The target is a bacterial regulatory protein of the TetR family, from Oscillospiraceae.

Target sequence: MPPKAKFTKDEMINVALAITRRSGIETVTARKMATELGVSTRPIFTYFKSIDELKRAVHARAMCVYRERIKEGLNSDIPFLGIGMRYLGFAKDEPNLYKLLYLSSDKYSDGNSAIELVKYTQELIRDTHMKIYNMTTEQADLYYNALWLVANSLALLIVNNSCPYSDEDIKAIYGRFSVSYCKAIKEIPGFTENTYDKDAIFSEIIKK

Starting binder: MTKEEKREKLRKKYDMLLEDFGAYLLALLLEAVEEGKGGLTEERAREIAKEIQEHKAKFFEKMIEEVD

A model of the two together, with the target as the first chain:
């Protein structure tokens, strides 16, 4: 048994993922990997043809980490809030994985990871929103896309160190928008189709 | 539904969302300016809102392009 078989392919990916979490995907080099593992660079190339192939494996693992974290949000008492807070928590807790998936989204994958993850989450929550809010498919998808606009804006502020809001502010902002948009979809005739009469709605508000 | 019909339906939805979202982020950031949060200036708030809105519009164009 050669002692050089100390690490599995999966263990190599997990070490590279840890480096990525700490200092970003661009710091994953053969030298850094060897230092982290306490070995030469040779075992890395037993599993991977290049460091870029390792980075592509890290990207795929980061997609799995993200999907699992988002999916757990469905178990919340309020699913849109659970998913939204997990998304924003990922941006805050895992800024280097967020940047990899959403800001370098086509660099280490065959497709666009940001688009794939938006589609994943839209599909993930669709049936839940249809059931709990009595929405059509079209309404549920519009609702998710609106929620994503707010959440993604807050996430961009967070990862760019430009966010003026506390965690409590973020939850309040997201929650207020989400409740308001849900009510607009459900209660304003023609809202989803963008055929609603803004002046008629205002007239009703003023009378009350 | 043809590829072009799917793209046009998505474009209509995304245009509506961008319009609905249009001034919302700016108003939110200007409120943070009034409250003195994070040392944010009105000039910076307007820059951020514009950059994020442009990012959203570009992202939606990519979503439309991904329709097969």
């Amino acid at each position: 048994m050669p002692p050089k078989a100390k690490f599995t392919k999966d263990e190599m990916i997990n070490v590279a993922l840890a480096i990525t979490r700490r200092s970003g995907i661009e710091t994953v080099t053969a030298r850094k990997m060897a230092t982290e593992l306490g070995v030469s660079t040779r075992p890395i190339f037993t599993y991977f043809k290049s460091i870029d192939e390792l980075k592509r494996a890290v990207h795929a693992r980061a997609m799995c980490v993200y999907r699992e974290r988002i999916k757990e949000g469905l178990n919340s008492d309020i699913p849109f809030l659970g998913i939204g807070m997990r998304y924003l928590g990922f941006a805050k807790d895992e800024p280097n994985l967020y940047k990899l998936l959403y800001l370098s989204s086509d660099k280490y994958s065959d497709g666009n990871s940001a688009i794939e993850l938006v589609k994943y989450t839209q599909e993930l929550i669709r049936d839940t929103h249809m059931k709990i809010y009595n929405m059509t498919t079209e309404q549920a998808d519009l609702y998710y896309n609106a929620l994503w606009l707010v959440a993604n804006s807050l996430a961009l502020l967070i990862v760019n160190n430009s966010c003026p809001y506390s965690d409590e502010d973020i939850k309040a902002i997201y929650g207020r928008f989400s409740v308001s948009y849900c009510k607009a979809i459900k209660e304003i005739p023609g809202f989803t189709e963008n055929t609603y009469d803004k002046d008629a709605i205002f007239s009703e508000i003023i009378k009350k | 539904m043809t590829k072009e019909e799917k793209r046009e339906k998505l474009r209509k939805k995304y245009d509506m969302l961008l319009e609905d979202f249009g001034a919302y982020l700016l108003a939110l950031l200007l409120e943070a300016v009034e409250e003195g949060k994070g040392g944010l200036t009105e000039e910076r708030a307007r820059e951020i809102a514009k950059e994020i809105q442009e990012h959203k519009a570009k992202f939606f164009e990519k979503m439309i392009e991904e329709v097969d």

Every structure and every effect on binding described here is a computed prediction, not a measurement.

## His55 to Tyr

The first variant changes the binder's His55 to Tyr, which is predicted to help binding. On the binder's second helix, histidine rests against the target's Leu156. Tyrosine keeps that contact, reaches Leu103 and hydrogen-bonds to the backbone of Tyr102. (Throughout, residues numbered above 100 are the target's.) Its longer ring probably suits a site that offers both greasy surface and a polar partner. This variant becomes the baseline, the design that new edits are made on and compared with.

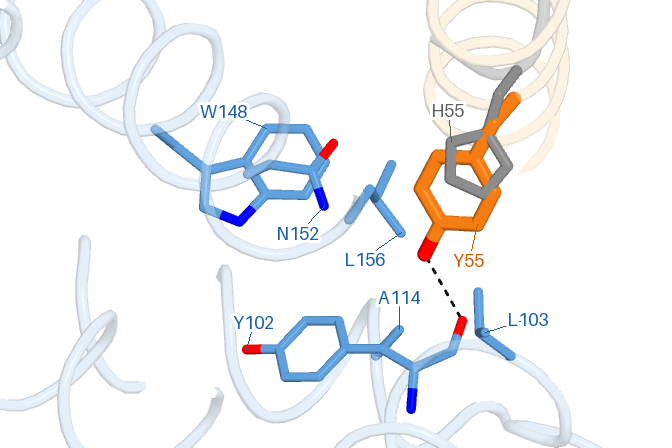
His55 to Tyr near Tyr102, Leu103 and Leu156, with the old side chain in gray, the new one in orange and target residues in blue. These views use one predicted model apiece and draw its polar contacts as dashes; some don't hold up in repeat predictions, and the text doesn't count them.

## Met16 to Glu, Ile52 to Val

Modelled with the target, the variant combining Met16 to Glu and Ile52 to Val looks like a weaker binder. On the first helix, glutamate keeps methionine's contact with Asn194 but loses Leu142. On the second, valine still meets Ser153 and Leu156 but falls short of Leu157. Either loss of hydrophobic contact could be responsible, and neither edit is kept.

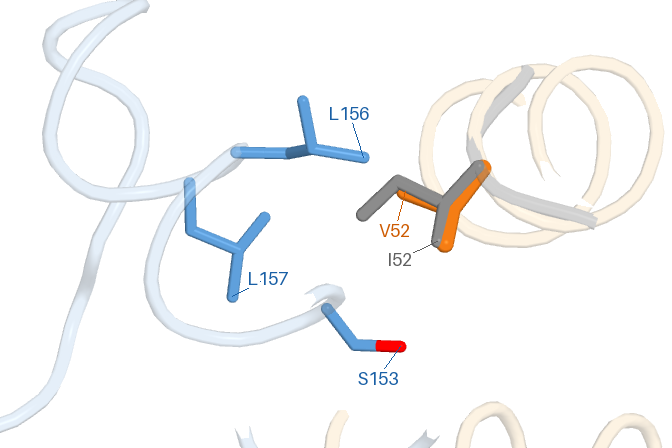
Ile52 to Val beside Ser153, Leu156 and Leu157.

## Tyr24 to Met, Leu29 to Trp

With Tyr24 to Met and Leu29 to Trp, the computed interaction loses a great deal of strength. In the baseline, these first-helix residues lie against the target, Tyr24 on Phe177 and Leu29 on Leu157 and Tyr165. The variant has no reliable bound structure, so its contacts are unknown. Losing a ring at 24 or crowding position 29 might explain it. Both edits are dropped.

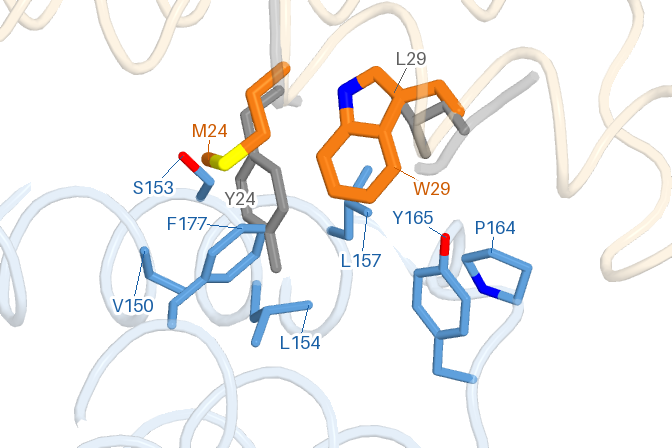
Leu29 to Trp and Tyr24 to Met, with Leu157, Tyr165 and Phe177.

## Phe21 to His, Glu66 to Ala

If the binder carries Phe21 to His and Glu66 to Ala, its affinity is expected to rise. Phenylalanine on the first helix contacts Leu149, Val150, Ser153 and Phe177. Histidine gives up Phe177 but stays against Leu149 and Val150, adding hydrogen bonds to Ser153 and the Leu149 backbone. Near the end of the second helix, alanine loses glutamate's contact with Ile115. A ring that can both pack and hydrogen-bond is a plausible source of the gain, though the edits arrive together. Both join the baseline.

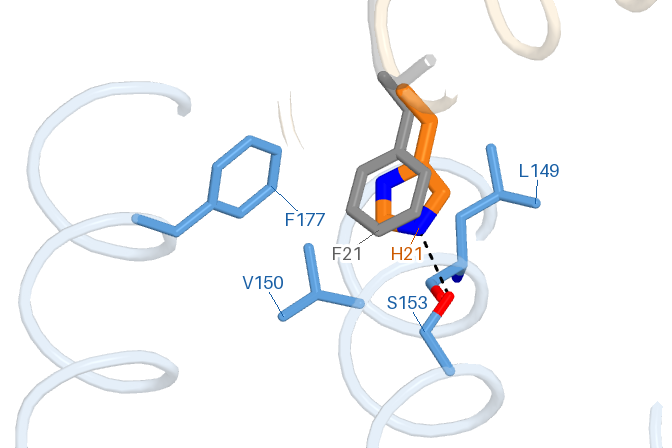
Phe21 to His among Leu149, Val150, Ser153 and Phe177.

## Tyr24 to Pro, Tyr55 to Lys

Next come Tyr24 to Pro and Tyr55 to Lys, which sharply diminish predicted binding. No dependable complex emerges. The edits remove the ring lying on Val150 and Phe177 and the ring lying on Leu103 and Leu156. Proline also lacks the backbone NH that a helix relies on, so it may distort the first helix. The baseline stands.

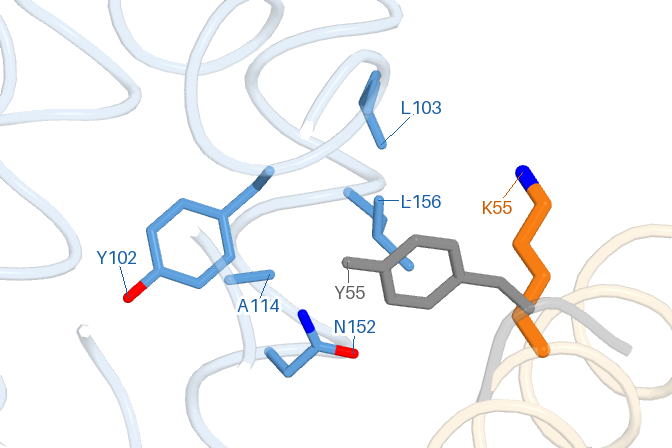
Tyr55 to Lys near Tyr102, Leu103 and Leu156.

## Tyr14 to Phe

Changing Tyr14 to Phe is predicted to hurt binding. This first-helix position only grazes Asn145, with or without the hydroxyl. Farther along, the binder's Leu29 loses contact with Tyr165, but the local contacts don't explain the result. Tyrosine stays.

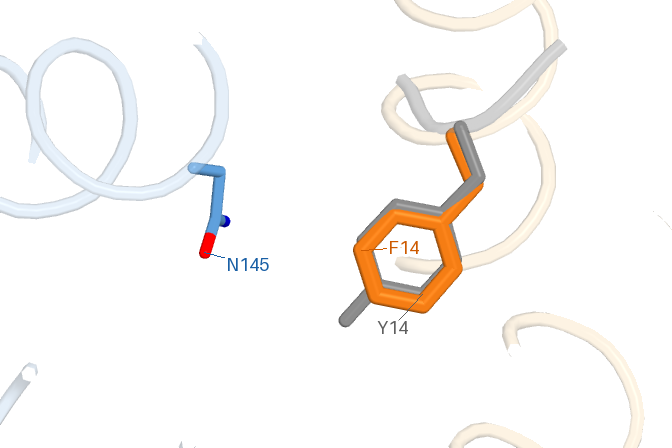
Tyr14 to Phe beside Asn145.

## His21 to Leu

The His21 to Leu variant appears to be a weaker binder in the model. Leucine finds hydrophobic company in Ala146, Leu149 and Phe177, but it leaves Val150 and cannot make histidine's hydrogen bonds to Ser153 and the Leu149 backbone. Because this edit comes alone, it is good evidence that the site prefers histidine, probably for its polar ring. His21 remains.

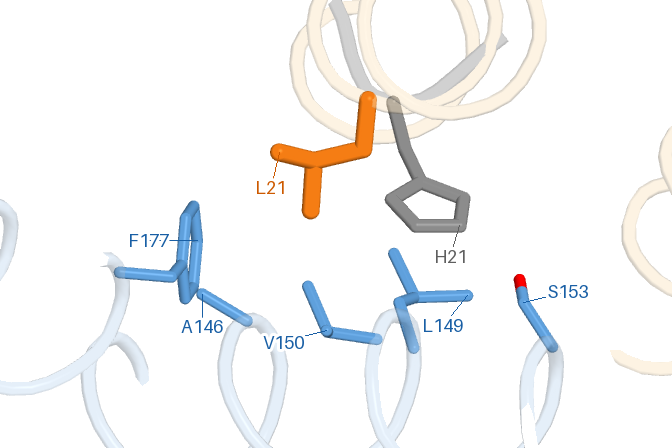
His21 to Leu among Ala146, Leu149, Val150, Ser153 and Phe177.

## Lys56 to Gln, Lys62 to Ala

With Lys56 to Gln and Lys62 to Ala, both on the second helix, the predicted interaction gains strength. Glutamine keeps lysine's hydrogen bonds to Ser153 and the Leu149 backbone and adds one to Asn152. Its neutral amide can both donate and accept, which may suit this uncharged polar patch. Ala62 gives up a salt bridge with Asp106, while the binder's Phe60 picks up Trp148. The credit can't be divided, and both edits enter the baseline.

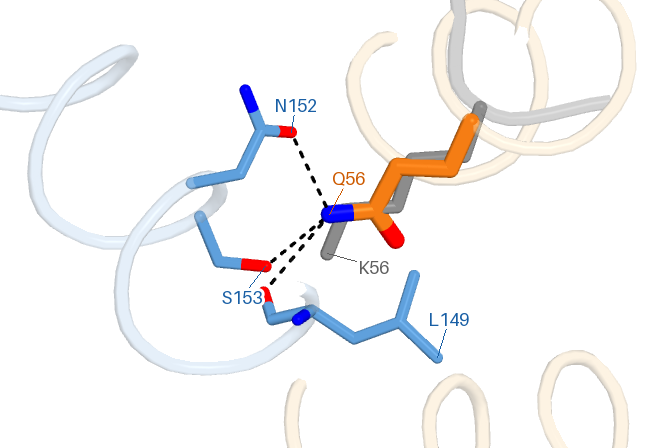
Lys56 to Gln beside Leu149, Asn152 and Ser153.

## His21 to Ser, Leu29 to Ile

Given His21 to Ser and Leu29 to Ile, the binder's computed affinity falls. Serine is polar but apparently too short to replace histidine's hydrogen bonds, and it touches only Leu149. Isoleucine makes a backbone hydrogen bond with Tyr165 but loses leucine's packing against that residue and Leu157. Either edit could be the cost, and both are set aside.

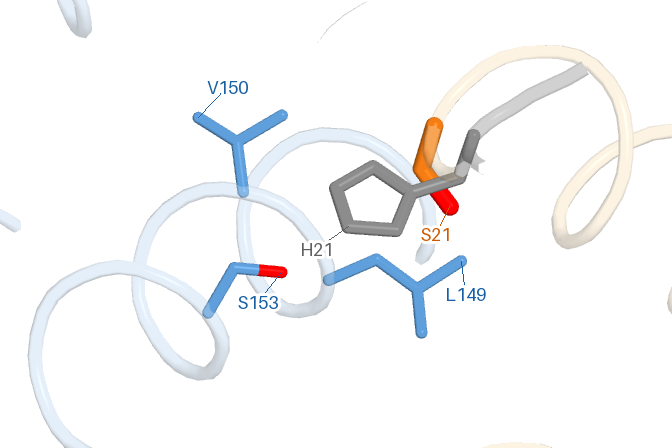
His21 to Ser with Leu149, Val150 and Ser153.

## Leu40 to Phe, Phe59 to Met

The pairing of Leu40 to Phe and Phe59 to Met leaves predicted binding about the same. In the binder's loop, phenylalanine rests on Pro164 as leucine did. On the second helix, methionine keeps Ala114, Ile115 and Trp148 but loses Val118, which the binder's Met63 now covers. These hydrophobic swaps seem tolerated, but the baseline is unchanged.

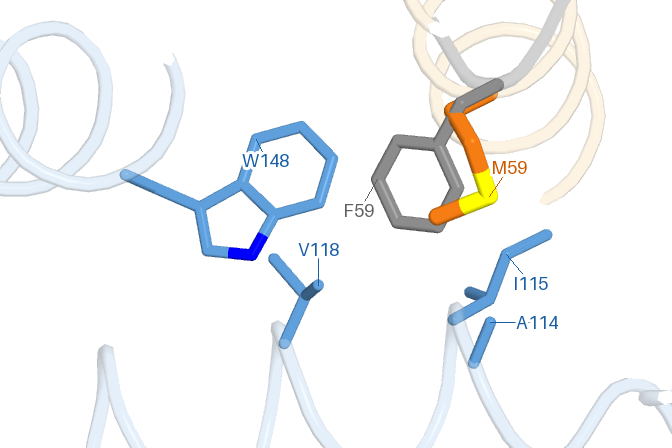
Phe59 to Met among Ala114, Ile115, Val118 and Trp148.

## Arg44 to Leu, Ile48 to Leu

Combining Arg44 to Leu with Ile48 to Leu neither helps nor hurts modelled binding. Both original residues sit early in the second helix and only brush the target around Ser162. Leu44 makes no lasting contact, while Leu48 settles against Leu157 and Ser162. Losses elsewhere, including the hydrogen bond from the binder's Lys13 to Asn145, may offset that. Neither edit is adopted.

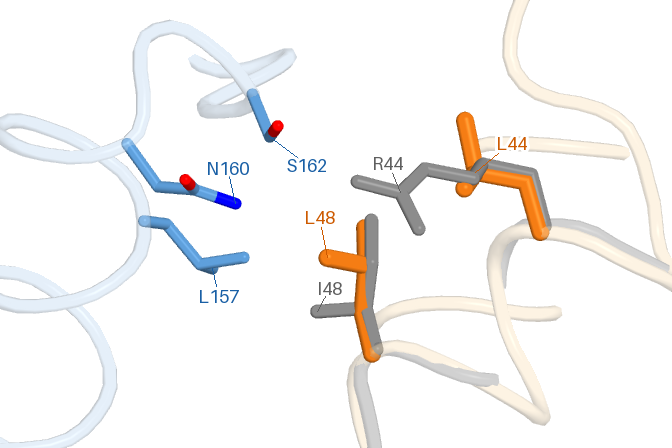
Ile48 to Leu and Arg44 to Leu near Leu157, Asn160 and Ser162.

## Ile48 to Trp, Phe59 to Asn

In the modelled complex, the variant with Ile48 to Trp and Phe59 to Asn seems no different as a binder. Tryptophan spreads across Leu157, Asn160 and Ser162. Asparagine keeps only Trp148 from phenylalanine's hydrophobic patch. A gain at one end of the helix may balance a loss at the other, or Phe59 may matter less than its contacts suggest. The baseline holds.

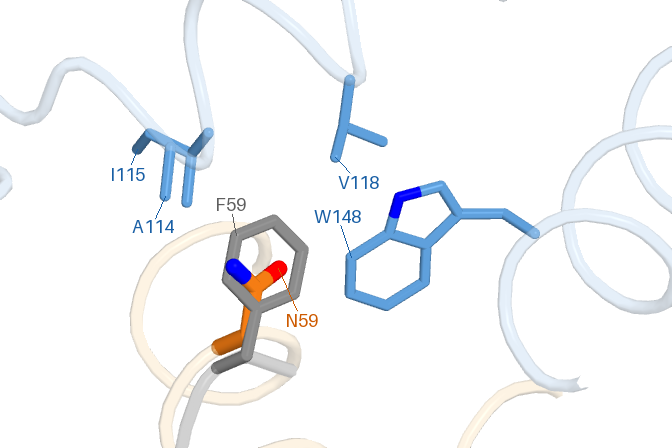
Phe59 to Asn with Ala114, Ile115, Val118 and Trp148.

## Leu17 to Val, Leu25 to Val

With Leu17 to Val and Leu25 to Val, the interaction loses predicted strength. Val17 trades Leu142, Asn145 and Ala146 for Leu149, and Val25 slips almost out of reach of Ser153. Valine is shorter than leucine and less comfortable in a helix, so the first helix may fit less snugly. Both leucines stay.

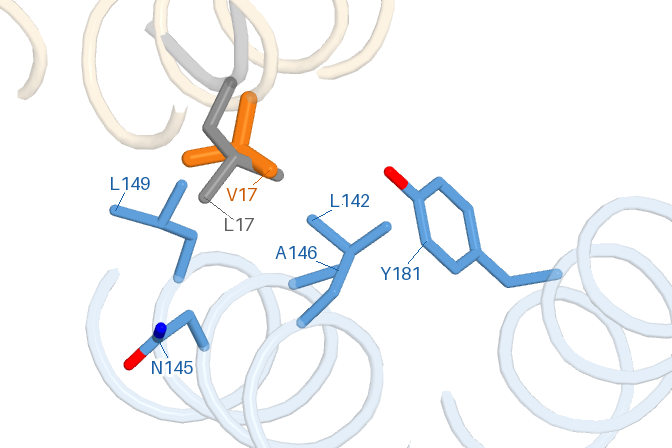
Leu17 to Val near Leu142, Asn145, Ala146 and Leu149.

## Leu29 to Arg, Tyr55 to Val

Should the binder carry Leu29 to Arg and Tyr55 to Val, its affinity is expected to fall steeply. Arginine keeps Leu157 but loses Tyr165, and the binder's nearby Ala32 and Lys37 come away from Pro164. Valine barely reaches Leu156 and loses Tyr102 and Leu103. A charge at a hydrophobic spot may compound the loss of the ring. The variant is discarded.

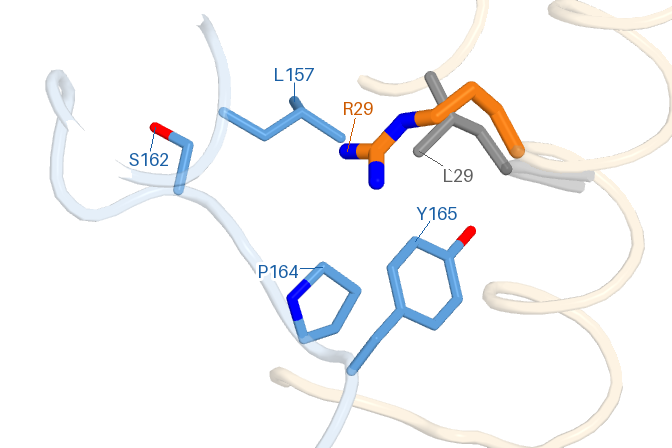
Leu29 to Arg near Leu157, Pro164 and Tyr165.

## Leu17 to Phe, Tyr55 to Gly

Here the edits are Leu17 to Phe and Tyr55 to Gly, and computed binding is diminished. Phenylalanine keeps leucine's partners and adds Leu149. Glycine makes no stable target contact and tends to loosen helices, making it the likelier cause, though the pairing leaves this open. Neither is carried forward.

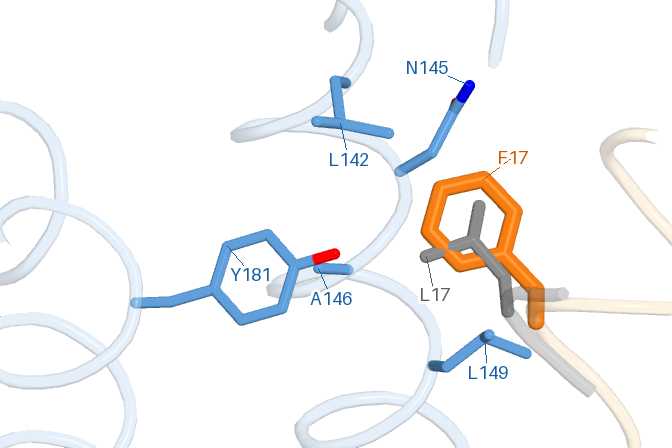
Leu17 to Phe with Leu142, Asn145, Ala146 and Leu149.

## Phe60 to Tyr, Ala66 to Glu

Pairing Phe60 to Tyr with Ala66 to Glu makes no clear difference to predicted binding. On the second helix, tyrosine keeps Trp148 and Leu149 and hydrogen-bonds to Asn145. The restored glutamate meets Ile115 and forms a salt bridge with Lys119. However, the binder's Lys13 and Leu17 let go of Asn145, so the variant may mostly be exchanging contacts. The baseline is retained.

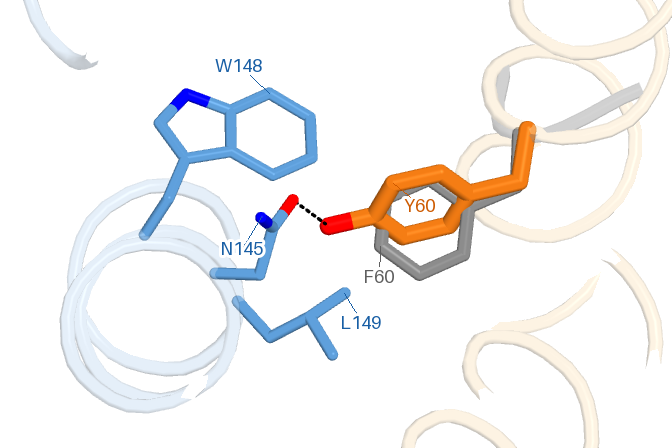
Phe60 to Tyr beside Asn145, Trp148 and Leu149.

## Tyr55 to Asp, Ala62 to Leu

The variant with Tyr55 to Asp and Ala62 to Leu looks about as strong as the baseline when modelled. Aspartate loses Tyr102 and Leu103 and only skims Leu156, while Leu62 lightly touches Asn112 and Ile115. The contacts don't explain why binding holds up, but the result cautions against treating Tyr55 as essential. Neither edit is kept.

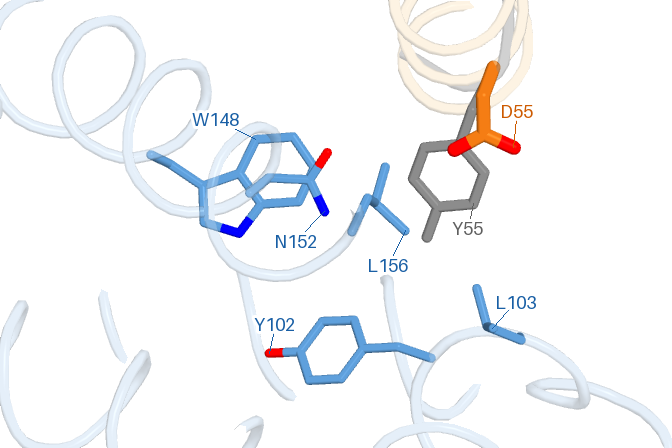
Tyr55 to Asp near Tyr102, Leu103 and Leu156.

## His21 to Ser, Met63 to Arg

With His21 to Ser and Met63 to Arg, the modelled interaction weakens. Late in the second helix, arginine keeps methionine's contact with Ile115 and hydrogen-bonds to Gln122 and Asn145, while the binder's Lys13 loses Leu142 and Asn145. Serine again lacks histidine's hydrogen bonds and its contact with Val150. That fits the other replacements of His21, though arginine may share the blame. The baseline stays.

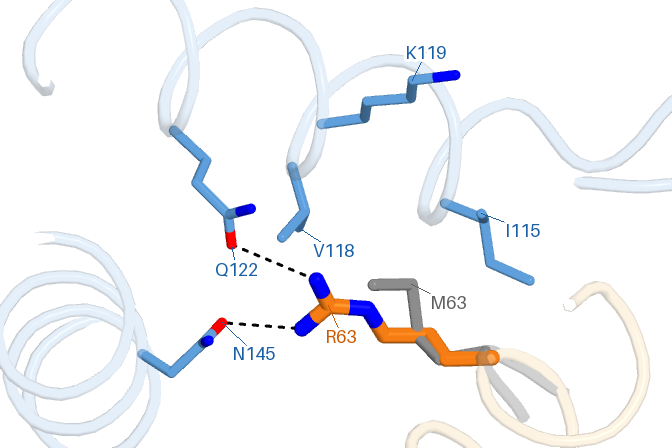
Met63 to Arg with Ile115, Gln122 and Asn145.

## The resulting design

The best design carries Phe21 to His, Tyr in place of His55, Lys56 to Gln, Lys62 to Ala and Glu66 to Ala. It is predicted to bind far better than the starting binder, and its interface is modelled with confidence.

Final binder: MTKEEKREKLRKKYDMLLEDHGAYLLALLLEAVEEGKGGLTEERAREIAKEIQEYQAKFFEAMIEAVD

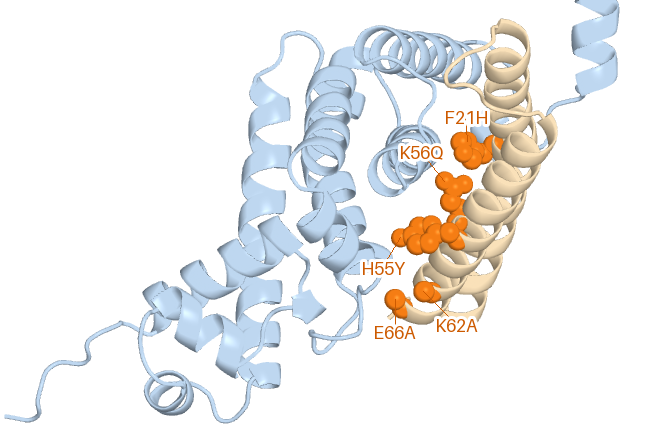
The whole final complex, with the target in pale blue, the binder in pale orange and the changed side chains as orange spheres.

## What this target wants

The predictions favor hydrophobic packing around a polar center, where the binder's His21 and Gln56 both hydrogen-bond to Ser153 and the Leu149 backbone. Position 21 does best with a polar ring and 56 appears to suit a neutral amide. Tyrosine improves on histidine at 55, although a variant with aspartate there holds level.

Around that center, the predictions favor keeping Leu17 against Leu142 and Ala146, Tyr24 against Val150 and Phe177, Leu29 against Leu157 and Tyr165, and Ile52 against Leu156 and Leu157. This evidence comes from paired edits, but every large predicted loss involves position 24 or 29. Phe59 and Phe60 cover the area around Trp148 and seem more open to substitution, as do positions 40, 44 and 48.

The predictions argue against shortening the hydrophobic side chains at 17, 25 and 52, putting bulk or charge at 29, placing proline or glycine in the helices, replacing His21 with leucine or serine, and removing the hydroxyl of Tyr14. Extra hydrogen bonds or salt bridges around positions 60 to 66 bring no predicted gain in the combinations tried.